# Editing an antibody Fv against UPF0248 protein MJ1316

The target is UPF0248 protein MJ1316 from Methanocaldococcus jannaschii.

Target sequence: MGIFMLKEILNKIFWHPDYKREDFEVVILHRGAEENKKAISLDDVELKGNYLIYFDTYIPLHRILEIRNKKTGEILYKKK

Starting Fv, numbered sequentially along each chain: VH: QVQLVQSGAEVKKPGSSVKVSCKASGGIEVIRYLNWVRQAPGQGLEWMGGINPVLDRANYAQKFQGRVTITADKSTSTAYMELSSLRSEDTAVYYCARLPMLTLDDDDEPSVWGQGTTVTVSS VL: QSVLTQPPSASGTPGQRVTISCSGSSSLIRNNDINWYQQLPGTAPKLLIYDNNQRPSGVPDRFSGSKSGTSASLAISGLQSEDEADYYCAALDSSRKAYVFGGGIKLTVL

The two are predicted to dock like this:
């Protein structure tokens, strides 16, 4: 259920002409980072199936904790 | 276990180009992101660029932008690095490698290095 | 420009604990995971530490990594003669989509 809303938000950011990927970031759970969270600009990833591809890593969408607009501060998605 | 096997040593003249190959056992997509790193005699490691072979997208160090081309051929499980307009300063050992960049909690092999390819640029 | 800085050399005696440092901008060190490589003479580099403090399989637990502020550190406890090598810190600078190596540090075991 939450994954469908997440995918809709990501699809809008990646493909809708009014959106620029560089304006957005995702926060993922990552054990080596401060507070076990890492922010990744959506300009650094590609959306493919149920993954964000970040250089050497396929990040499953269920790892996403938040999606944020870096310019406005708007939180578009937050995992409960 | 994945292995990266590189092409043999090369001697080149200034102004020419060199193309080094890197074959991945088990398929190049297993590497996920293949990097090229060089090391001149007595010097440190220098990242040149890398490629995601699934996306067929490369990133290059600013120093080499315009002179280096990195490609991957999935059908032969081989990546290539071509460096043009060679100078004596390009004399180095050239490595292909998987370098960890973001590792999720699994038992993947986070790093693999080829054996290195010596390129000598002399007149 | 993204730079990781290491002292050119360090030394220790067998059995000692030595710490090898790596410094960079706050944004580079804080925002990106730091890796460490060992290079023995005439060989390809070998990963010792990834994601700041994680050891690959086969790397002894006497190697450990940490970072704080603008600095990352590799600690080697129980120093052995075979630890004499060059050591590099490295990171992906995501803002530049480029990987960065430190200048390297030659560790001599006396």
């Amino acid at each position: 259920m939450g994954i469908f809303m997440l995918k809709e938000i990501l699809n809008k950011i990646f493909w809708h002409p009014d959106y620029k990927r560089e304006d957005f970031e995702v926060v993922i759970l990552h054990r080596g980072a401060e507070e076990n969270k890492k922010a990744i600009s959506l300009d650094d990833v590609e959306l493919k199936g149920n993954y964000l591809i970040y250089f050497d890593t396929y990040i499953p969408l269920h790892r996403i904790l938040e999606i944020r607009n870096k310019k406005t501060g708007e939180i578009l998605y937050k995992k409960k | 276990q994945v292995q990266l096997v590189q092409s043999g040593a090369e001697v080149k003249k200034p102004g020419s180009s060199v193309k080094v190959s890197c074959k991945a056992s088990g398929g190049i997509e297993v590497i996920r992101y293949l990097n090229w790193v060089r090391q001149a005699p007595g010097q440190g490691l220098e990242w040149m660029g890398g490629i995601n072979p699934v996306l067929d997208r490369a990133n290059y160090a600013q120093k080499f932008q315009g002179r280096v081309t990195i490609t991957a051929d999935k059908s032969t499980s081989t990546a290539y690095m071509e460096l043009s307009s060679l100078r004596s300063e390009d004399t180095a050992v050239y490595y292909c490698a998987r370098l960890p960049m973001l590792t999720l909690d699994d038992d993947d092999e986070p790093s693999v290095w080829g054996q290195g390819t010596t390129v000598t640029v002399s007149s | 420009q993204s730079v990781l800085t290491q002292p050119p050399s360090a030394s220790g005696t067998p059995g000692q604990r030595v710490t090898i440092s790596c410094s960079g901008s706050s944004s580079l060190i804080r925002n990106n995971d730091i890796n460490w490589y060992q290079q023995l003479p005439g060989t390809a580099p070998k990963l010792l530490i990834y994601d700041n403090n994680q050891r690959p399989s086969g790397v002894p637990d006497r190697f450990s990594g940490s970072k704080s502020g603008t600095s990352a550190s590799l600690a080697i406890s129980g120093l052995q003669s075979e630890d004499e090598a060059d050591y590099y810190c490295a990171a992906l600078d995501s803002s530049r989509k480029a990987y960065v190596f430190g200048g390297g540090i030659k560790l001599t075991v006396l």

All structures and binding outcomes here are computed predictions, and none comes from an assay.

## Round 1: VH M101G, VH L104I and VL N31R

VH M101 rests on target F55 and D56, with a backbone hydrogen bond to D56. VH L104 lies against target T57, I59 and R63, and VL N31 makes a backbone hydrogen bond to target K38.

One would expect this variant to bind about as tightly as the starting design, which remains the baseline.

VH G101 only grazes the target, VH I104 makes a backbone hydrogen bond to target R31, and the bond to target K38 survives. The pose shifts, bringing VH R32 and N52 onto target Y58, so new contacts may offset those lost.

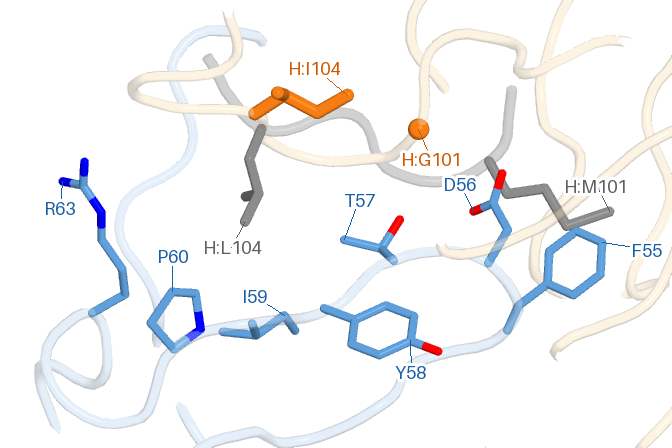
VH L104I and M101G beside target F55 to P60 and R63, with old side chains gray, new ones orange and target residues blue. These views use one predicted model apiece and draw its polar contacts as dashes; the text goes by what most predictions agree on, which may be fewer bonds.

## Round 2: VH R57K

VH R57, in CDR-H2, packs against target E46 and forms a salt bridge with it, but also sits near the positive target R21.

Put simply, VH R57K is predicted to make the binder stick more tightly, and it enters the baseline.

Lysine keeps the salt bridge without the close approach to target R21. Its smaller charged group probably preserves the attraction while easing the repulsion.

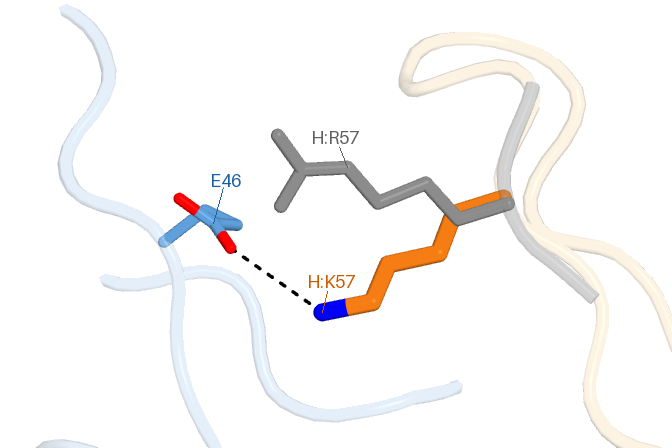
VH R57K beside target E46.

## Round 3: VH V54A

VH V54, also in CDR-H2, only brushes target K48 and Y58.

The variant's affinity is estimated to be close to that of the baseline, so valine stays.

Alanine brushes the same two residues, while contacts elsewhere are both gained and lost. Valine seems to bury too little surface here for trimming it to matter.

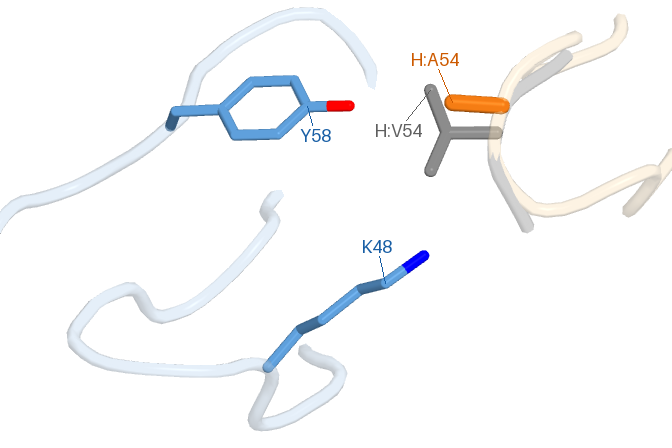
VH V54A beside target K48 and Y58.

## Round 4: VH L104I, VL Q54E and VL K97R

VH L104 touches target T57, I59 and R63. VL Q54 lies against target R31 and hydrogen-bonds to it, while VL K97 pairs with target D44 and rests on F55.

For this variant, the predicted strength of binding shrinks, and the edits are dropped.

VH I104 keeps the leucine's contacts, VL E54 scarcely reaches target R31, and VL R97 adds bonds to target D43. Elsewhere, the salt bridge from VH D105 to target R63 is among the losses. That may contribute, but the contacts do not single out an edit.

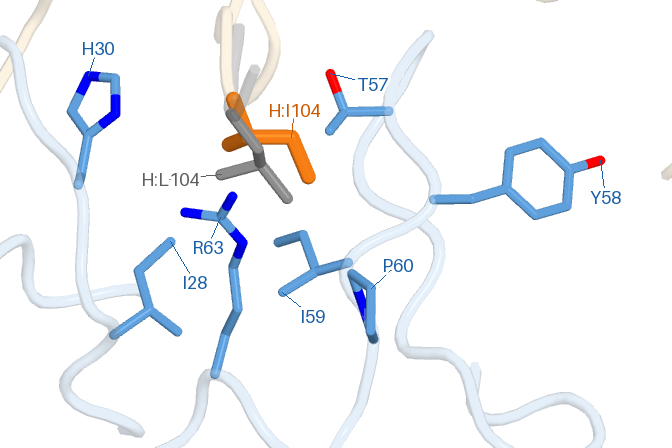
VH L104I near target I28, H30, T57, I59 and R63.

## Round 5: VH I28T, V54I and L104I

VH I28, in CDR-H1, has no lasting contact with the target. VH V54 skims target K48 and Y58, and VH L104 sits on target T57, I59 and R63.

Carrying these edits, the binder is expected to attach slightly more firmly. All three join the baseline.

VH T28 stays clear of the target, and VH I54 still makes only glancing contact. VH I104 keeps target T57, I59 and a backbone hydrogen bond to R63, while VH M101 loses its hold on target D56. These contacts do not explain the small gain.

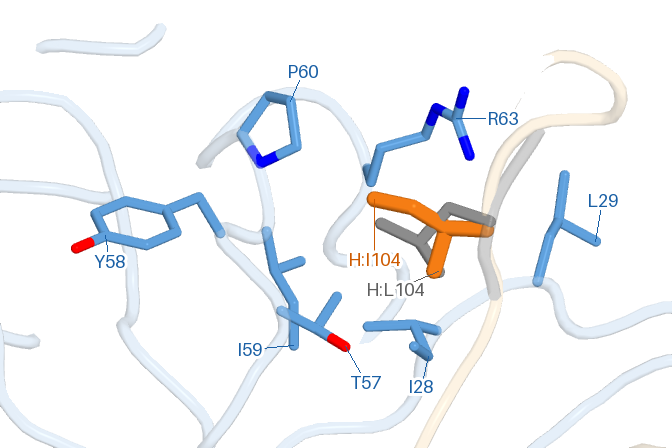
VH L104I near target I28, L29, T57, I59 and R63.

## Round 6: VH N52F

VH N52, in CDR-H2, hydrogen-bonds to the backbone of target F55.

Engineered into the baseline, VH N52F greatly loosens predicted binding and is discarded.

The binder can no longer be placed on the target with confidence, so its new contacts cannot be trusted. A phenylalanine side chain cannot make the asparagine's hydrogen bond, and its ring is probably too bulky for this spot.

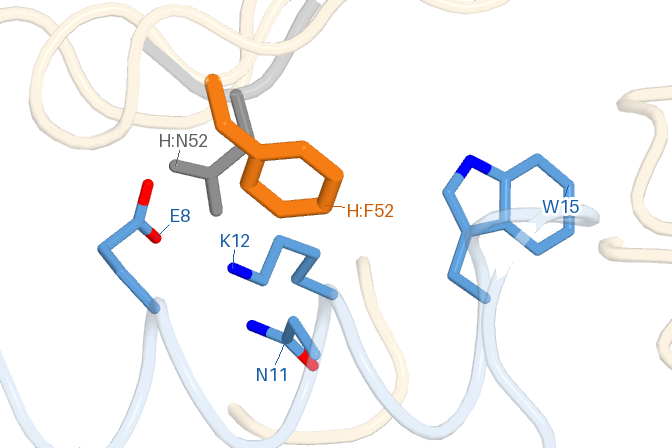
VH N52F, with the old binder laid onto the new pose, near target E8, N11, K12 and W15.

## Round 7: VH I54L, VH T103V and VL K97R

VH I54 lightly touches target K48 and Y58, and VH T103 makes a backbone hydrogen bond to target H30. VL K97 engages target D44, F55 and the backbone of D43.

One would expect this variant to bind about as tightly as the baseline, which is retained.

VH L54 settles against target K48 and Y58, and VL R97 adds a salt bridge to target D43, but VH V103 loses the bond to target H30. The changes may cancel, or each may matter little.

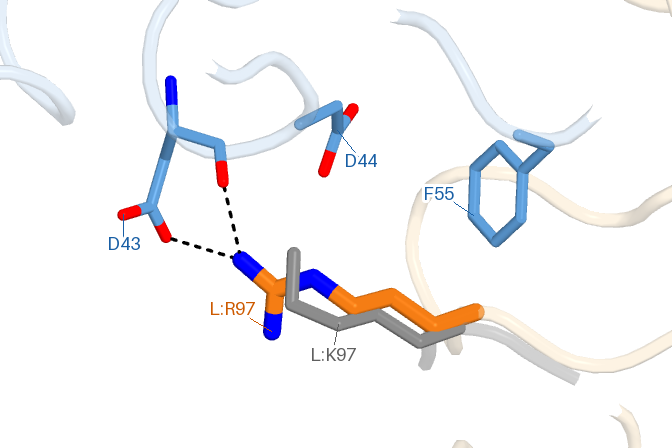
VL K97R beside target D43, D44 and F55.

## Round 8: VH I54L and K57H

VH I54 sits at the fringe of target K48 and Y58, and VH K57 forms the salt bridge to target E46.

Put simply, the pair makes the modelled binder stick less tightly, and neither edit is kept.

VH L54 rests on target Y58, but VH H57 finds no steady partner. Histidine is shorter than lysine or arginine and mostly uncharged, so the missing salt bridge is the likeliest cause, although this edit is not tested alone.

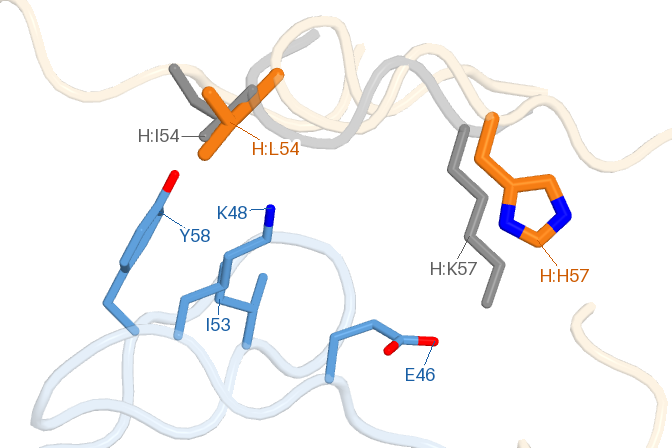
VH I54L and K57H beside target E46, K48, I53 and Y58.

## Round 9: VL D33G and Q54E

VL D33, in CDR-L1, touches and hydrogen-bonds to target H30. VL Q54, in CDR-L2, does the same with target R31.

The variant's affinity is estimated to be lower than that of the baseline, which stands.

VL E54 gains a salt bridge to target R31, but VL G33 hardly reaches target H30. VH T103 also loses its bond to that histidine, and VH K57 its bridge to target E46. Removing the aspartate side chain plausibly costs more than the new charge pair returns.

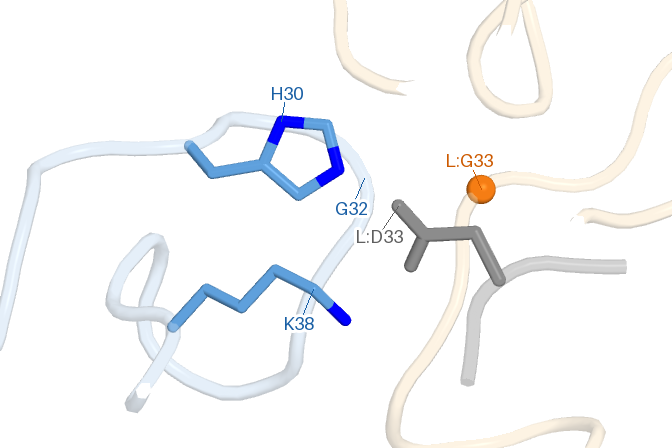
VL D33G beside target H30, G32 and K38.

## Round 10: VL Q54L and L92M

VL Q54 hydrogen-bonds to target R31, and VL L92, in CDR-L3, lies against target Y54 and F55.

For this variant, the computed strength of binding persists, and the baseline is unchanged.

VL L54 all but lets go of target R31, which gains a backbone hydrogen bond with VH D105. VL M92 packs against target F55 alone. The glutamine's bond appears dispensable, and methionine seems an adequate nonpolar partner for the ring.

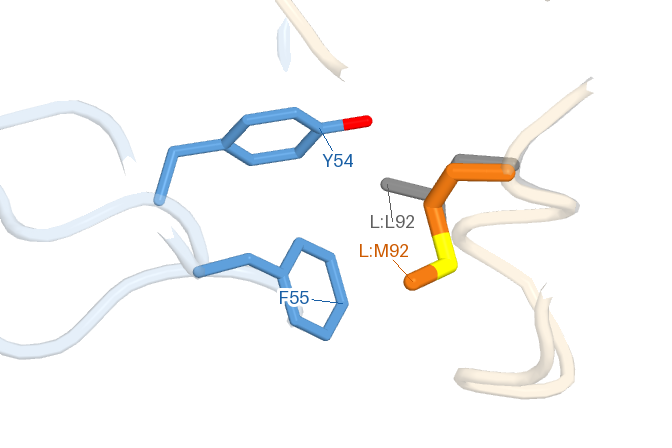
VL L92M beside target Y54 and F55.

## Round 11: VH D105S

VH D105, in CDR-H3, forms a salt bridge with target R63.

Carrying VH D105S, the binder is predicted to attach slightly less firmly, so aspartate stays.

The uncharged serine makes no lasting contact. Losing the bridge probably accounts for the dip, perhaps cushioned by a new one between VH R32 and target D56.

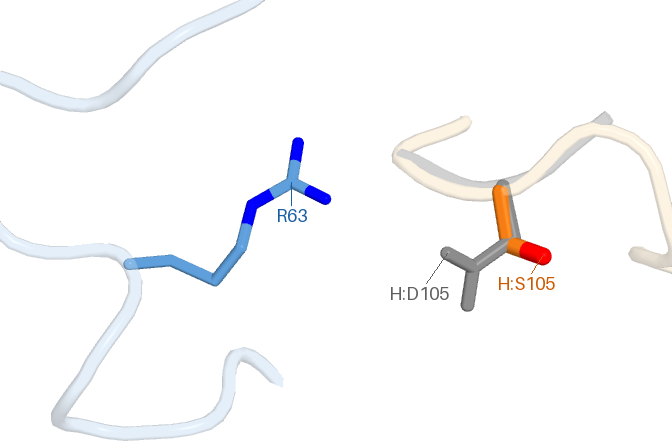
VH D105S beside target R63.

## Round 12: VL N31R and N52D

VL N31 makes a backbone hydrogen bond to target K38, and VL N52 hydrogen-bonds to the backbone of target G32.

Engineered into the baseline, the pair tightens predicted binding, and both edits are carried forward.

VL R31 keeps the backbone bond, while VL D52 has no steady contact. Elsewhere, VL D51 gains a salt bridge to target R31, and VH I54 packs against target K48. The benefit may therefore be indirect, and it cannot be assigned to either edit alone.

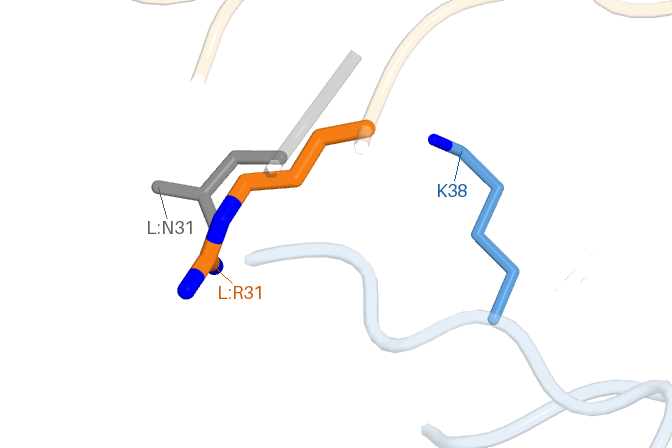
VL N31R beside target K38.

## Round 13: VH I54V, VH S111D and VL S94D

VH I54 rests on target K48, VH S111 has no regular target partner, and VL S94 grazes target D44 and Y54.

One would expect this variant to bind much as the baseline does, and it is not adopted.

VH V54 keeps its contact, and VH D111 makes none. VL D94 touches and hydrogen-bonds to target Y54, but brings a negative charge near target D44, which may cancel the benefit.

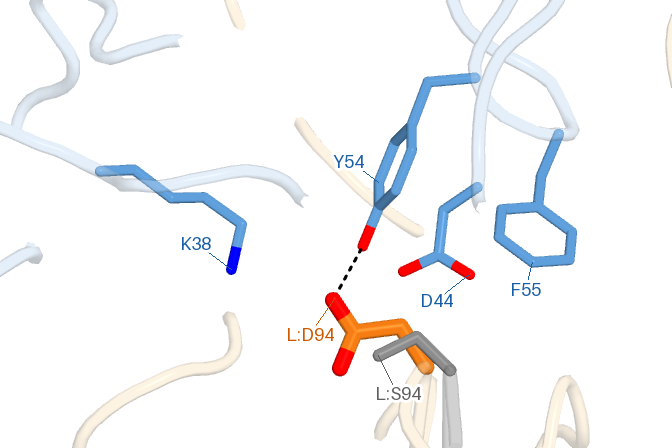
VL S94D beside target K38, D44, Y54 and F55.

## Round 14: VH I54V and VL Q54E

VH I54 lies against target K48, and VL Q54 against target R31.

Put simply, the edited binder is predicted to stick about as before, so the baseline holds.

VH V54 still reaches target K48, and VL E54 forms a salt bridge with target R31, while VH R32 loses its packing against target D56 and Y58. Target R31 already pairs with VL D51, so another acid may add little.

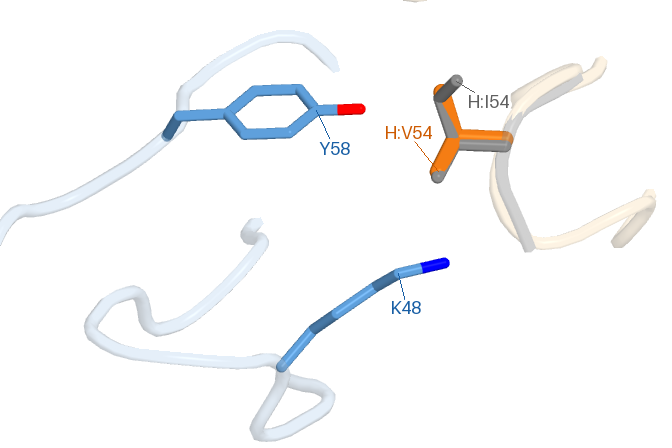
VH I54V beside target K48 and Y58.

## Round 15: VL D33G, N53D and Q54E

VL D33 hydrogen-bonds to target H30, VL N53 has no stable contact, and VL Q54 rests on target R31.

The variant's affinity is estimated to be far lower than that of the baseline, and the edits are rejected.

VL D53 and E54 both form salt bridges with target R31, yet VL G33 loses target H30. VH D105 also parts from target R63, and VL K97 from target D43 and D44. Both variants with VL D33G fare worse, whereas VL Q54E is tolerated in round 14. This points to the glycine, though crowding acids together may also contribute.

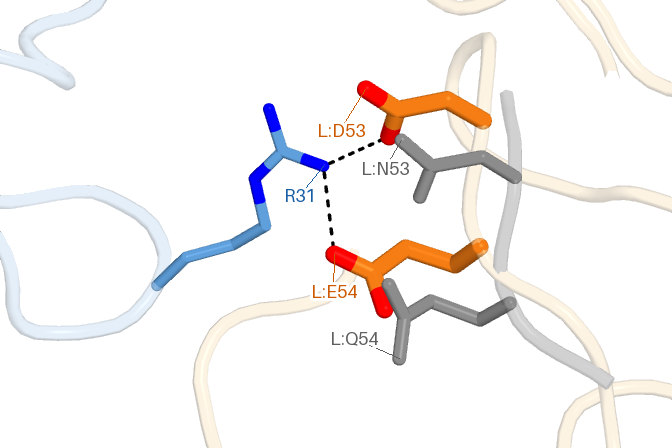
VL Q54E and N53D beside target R31.

## The resulting design

The best design is the baseline set in round 12, carrying VH I28T, V54I, R57K and L104I with VL N31R and N52D. It is predicted to bind far better than the start, and its interface is modelled with moderate confidence.

Final sequences: VH: QVQLVQSGAEVKKPGSSVKVSCKASGGTEVIRYLNWVRQAPGQGLEWMGGINPILDKANYAQKFQGRVTITADKSTSTAYMELSSLRSEDTAVYYCARLPMLTIDDDDEPSVWGQGTTVTVSS VL: QSVLTQPPSASGTPGQRVTISCSGSSSLIRRNDINWYQQLPGTAPKLLIYDDNQRPSGVPDRFSGSKSGTSASLAISGLQSEDEADYYCAALDSSRKAYVFGGGIKLTVL

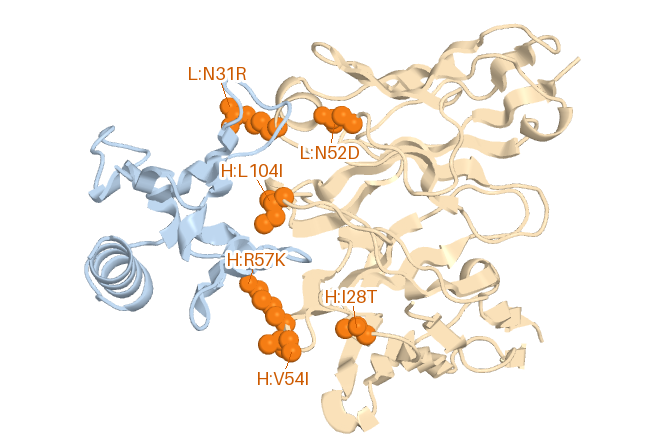
The whole final complex, with the target pale blue, the binder pale orange and side chains that differ from the start as orange spheres.

## What this target wants from a binder

The predictions favor nonpolar and aromatic side chains over the target stretch from I53 to I59. VH Y33, VH M101 and VL L92 gather around target F55, while VH L55, L102 and I104 cover its neighbors. Of these, VH Y33, L55 and L102 are never edited, so their importance is inferred from contacts alone.

Around that patch, the favored design matches charges. The clearest case is lysine at VH 57 facing target E46, with a smaller contribution from aspartate at VH 105 facing target R63. VH R98, VL K97 and VL D51 pair with target D56, D44 and R31, respectively. The predictions also favor short hydrogen-bonding side chains at VH 52, for the backbone of target F55, and at VL 33, for target H30. VH 54 is more forgiving and accepts several aliphatic residues.

The changes to avoid, on these predictions, are a bulky ring at VH 52, loss of charge at VH 57 or 105, and probably glycine at VL 33. Acids at VL 53 and 54 can form salt bridges with target R31, yet no variant carrying them improves predicted binding, so a new contact is best weighed against what the rest of the interface loses.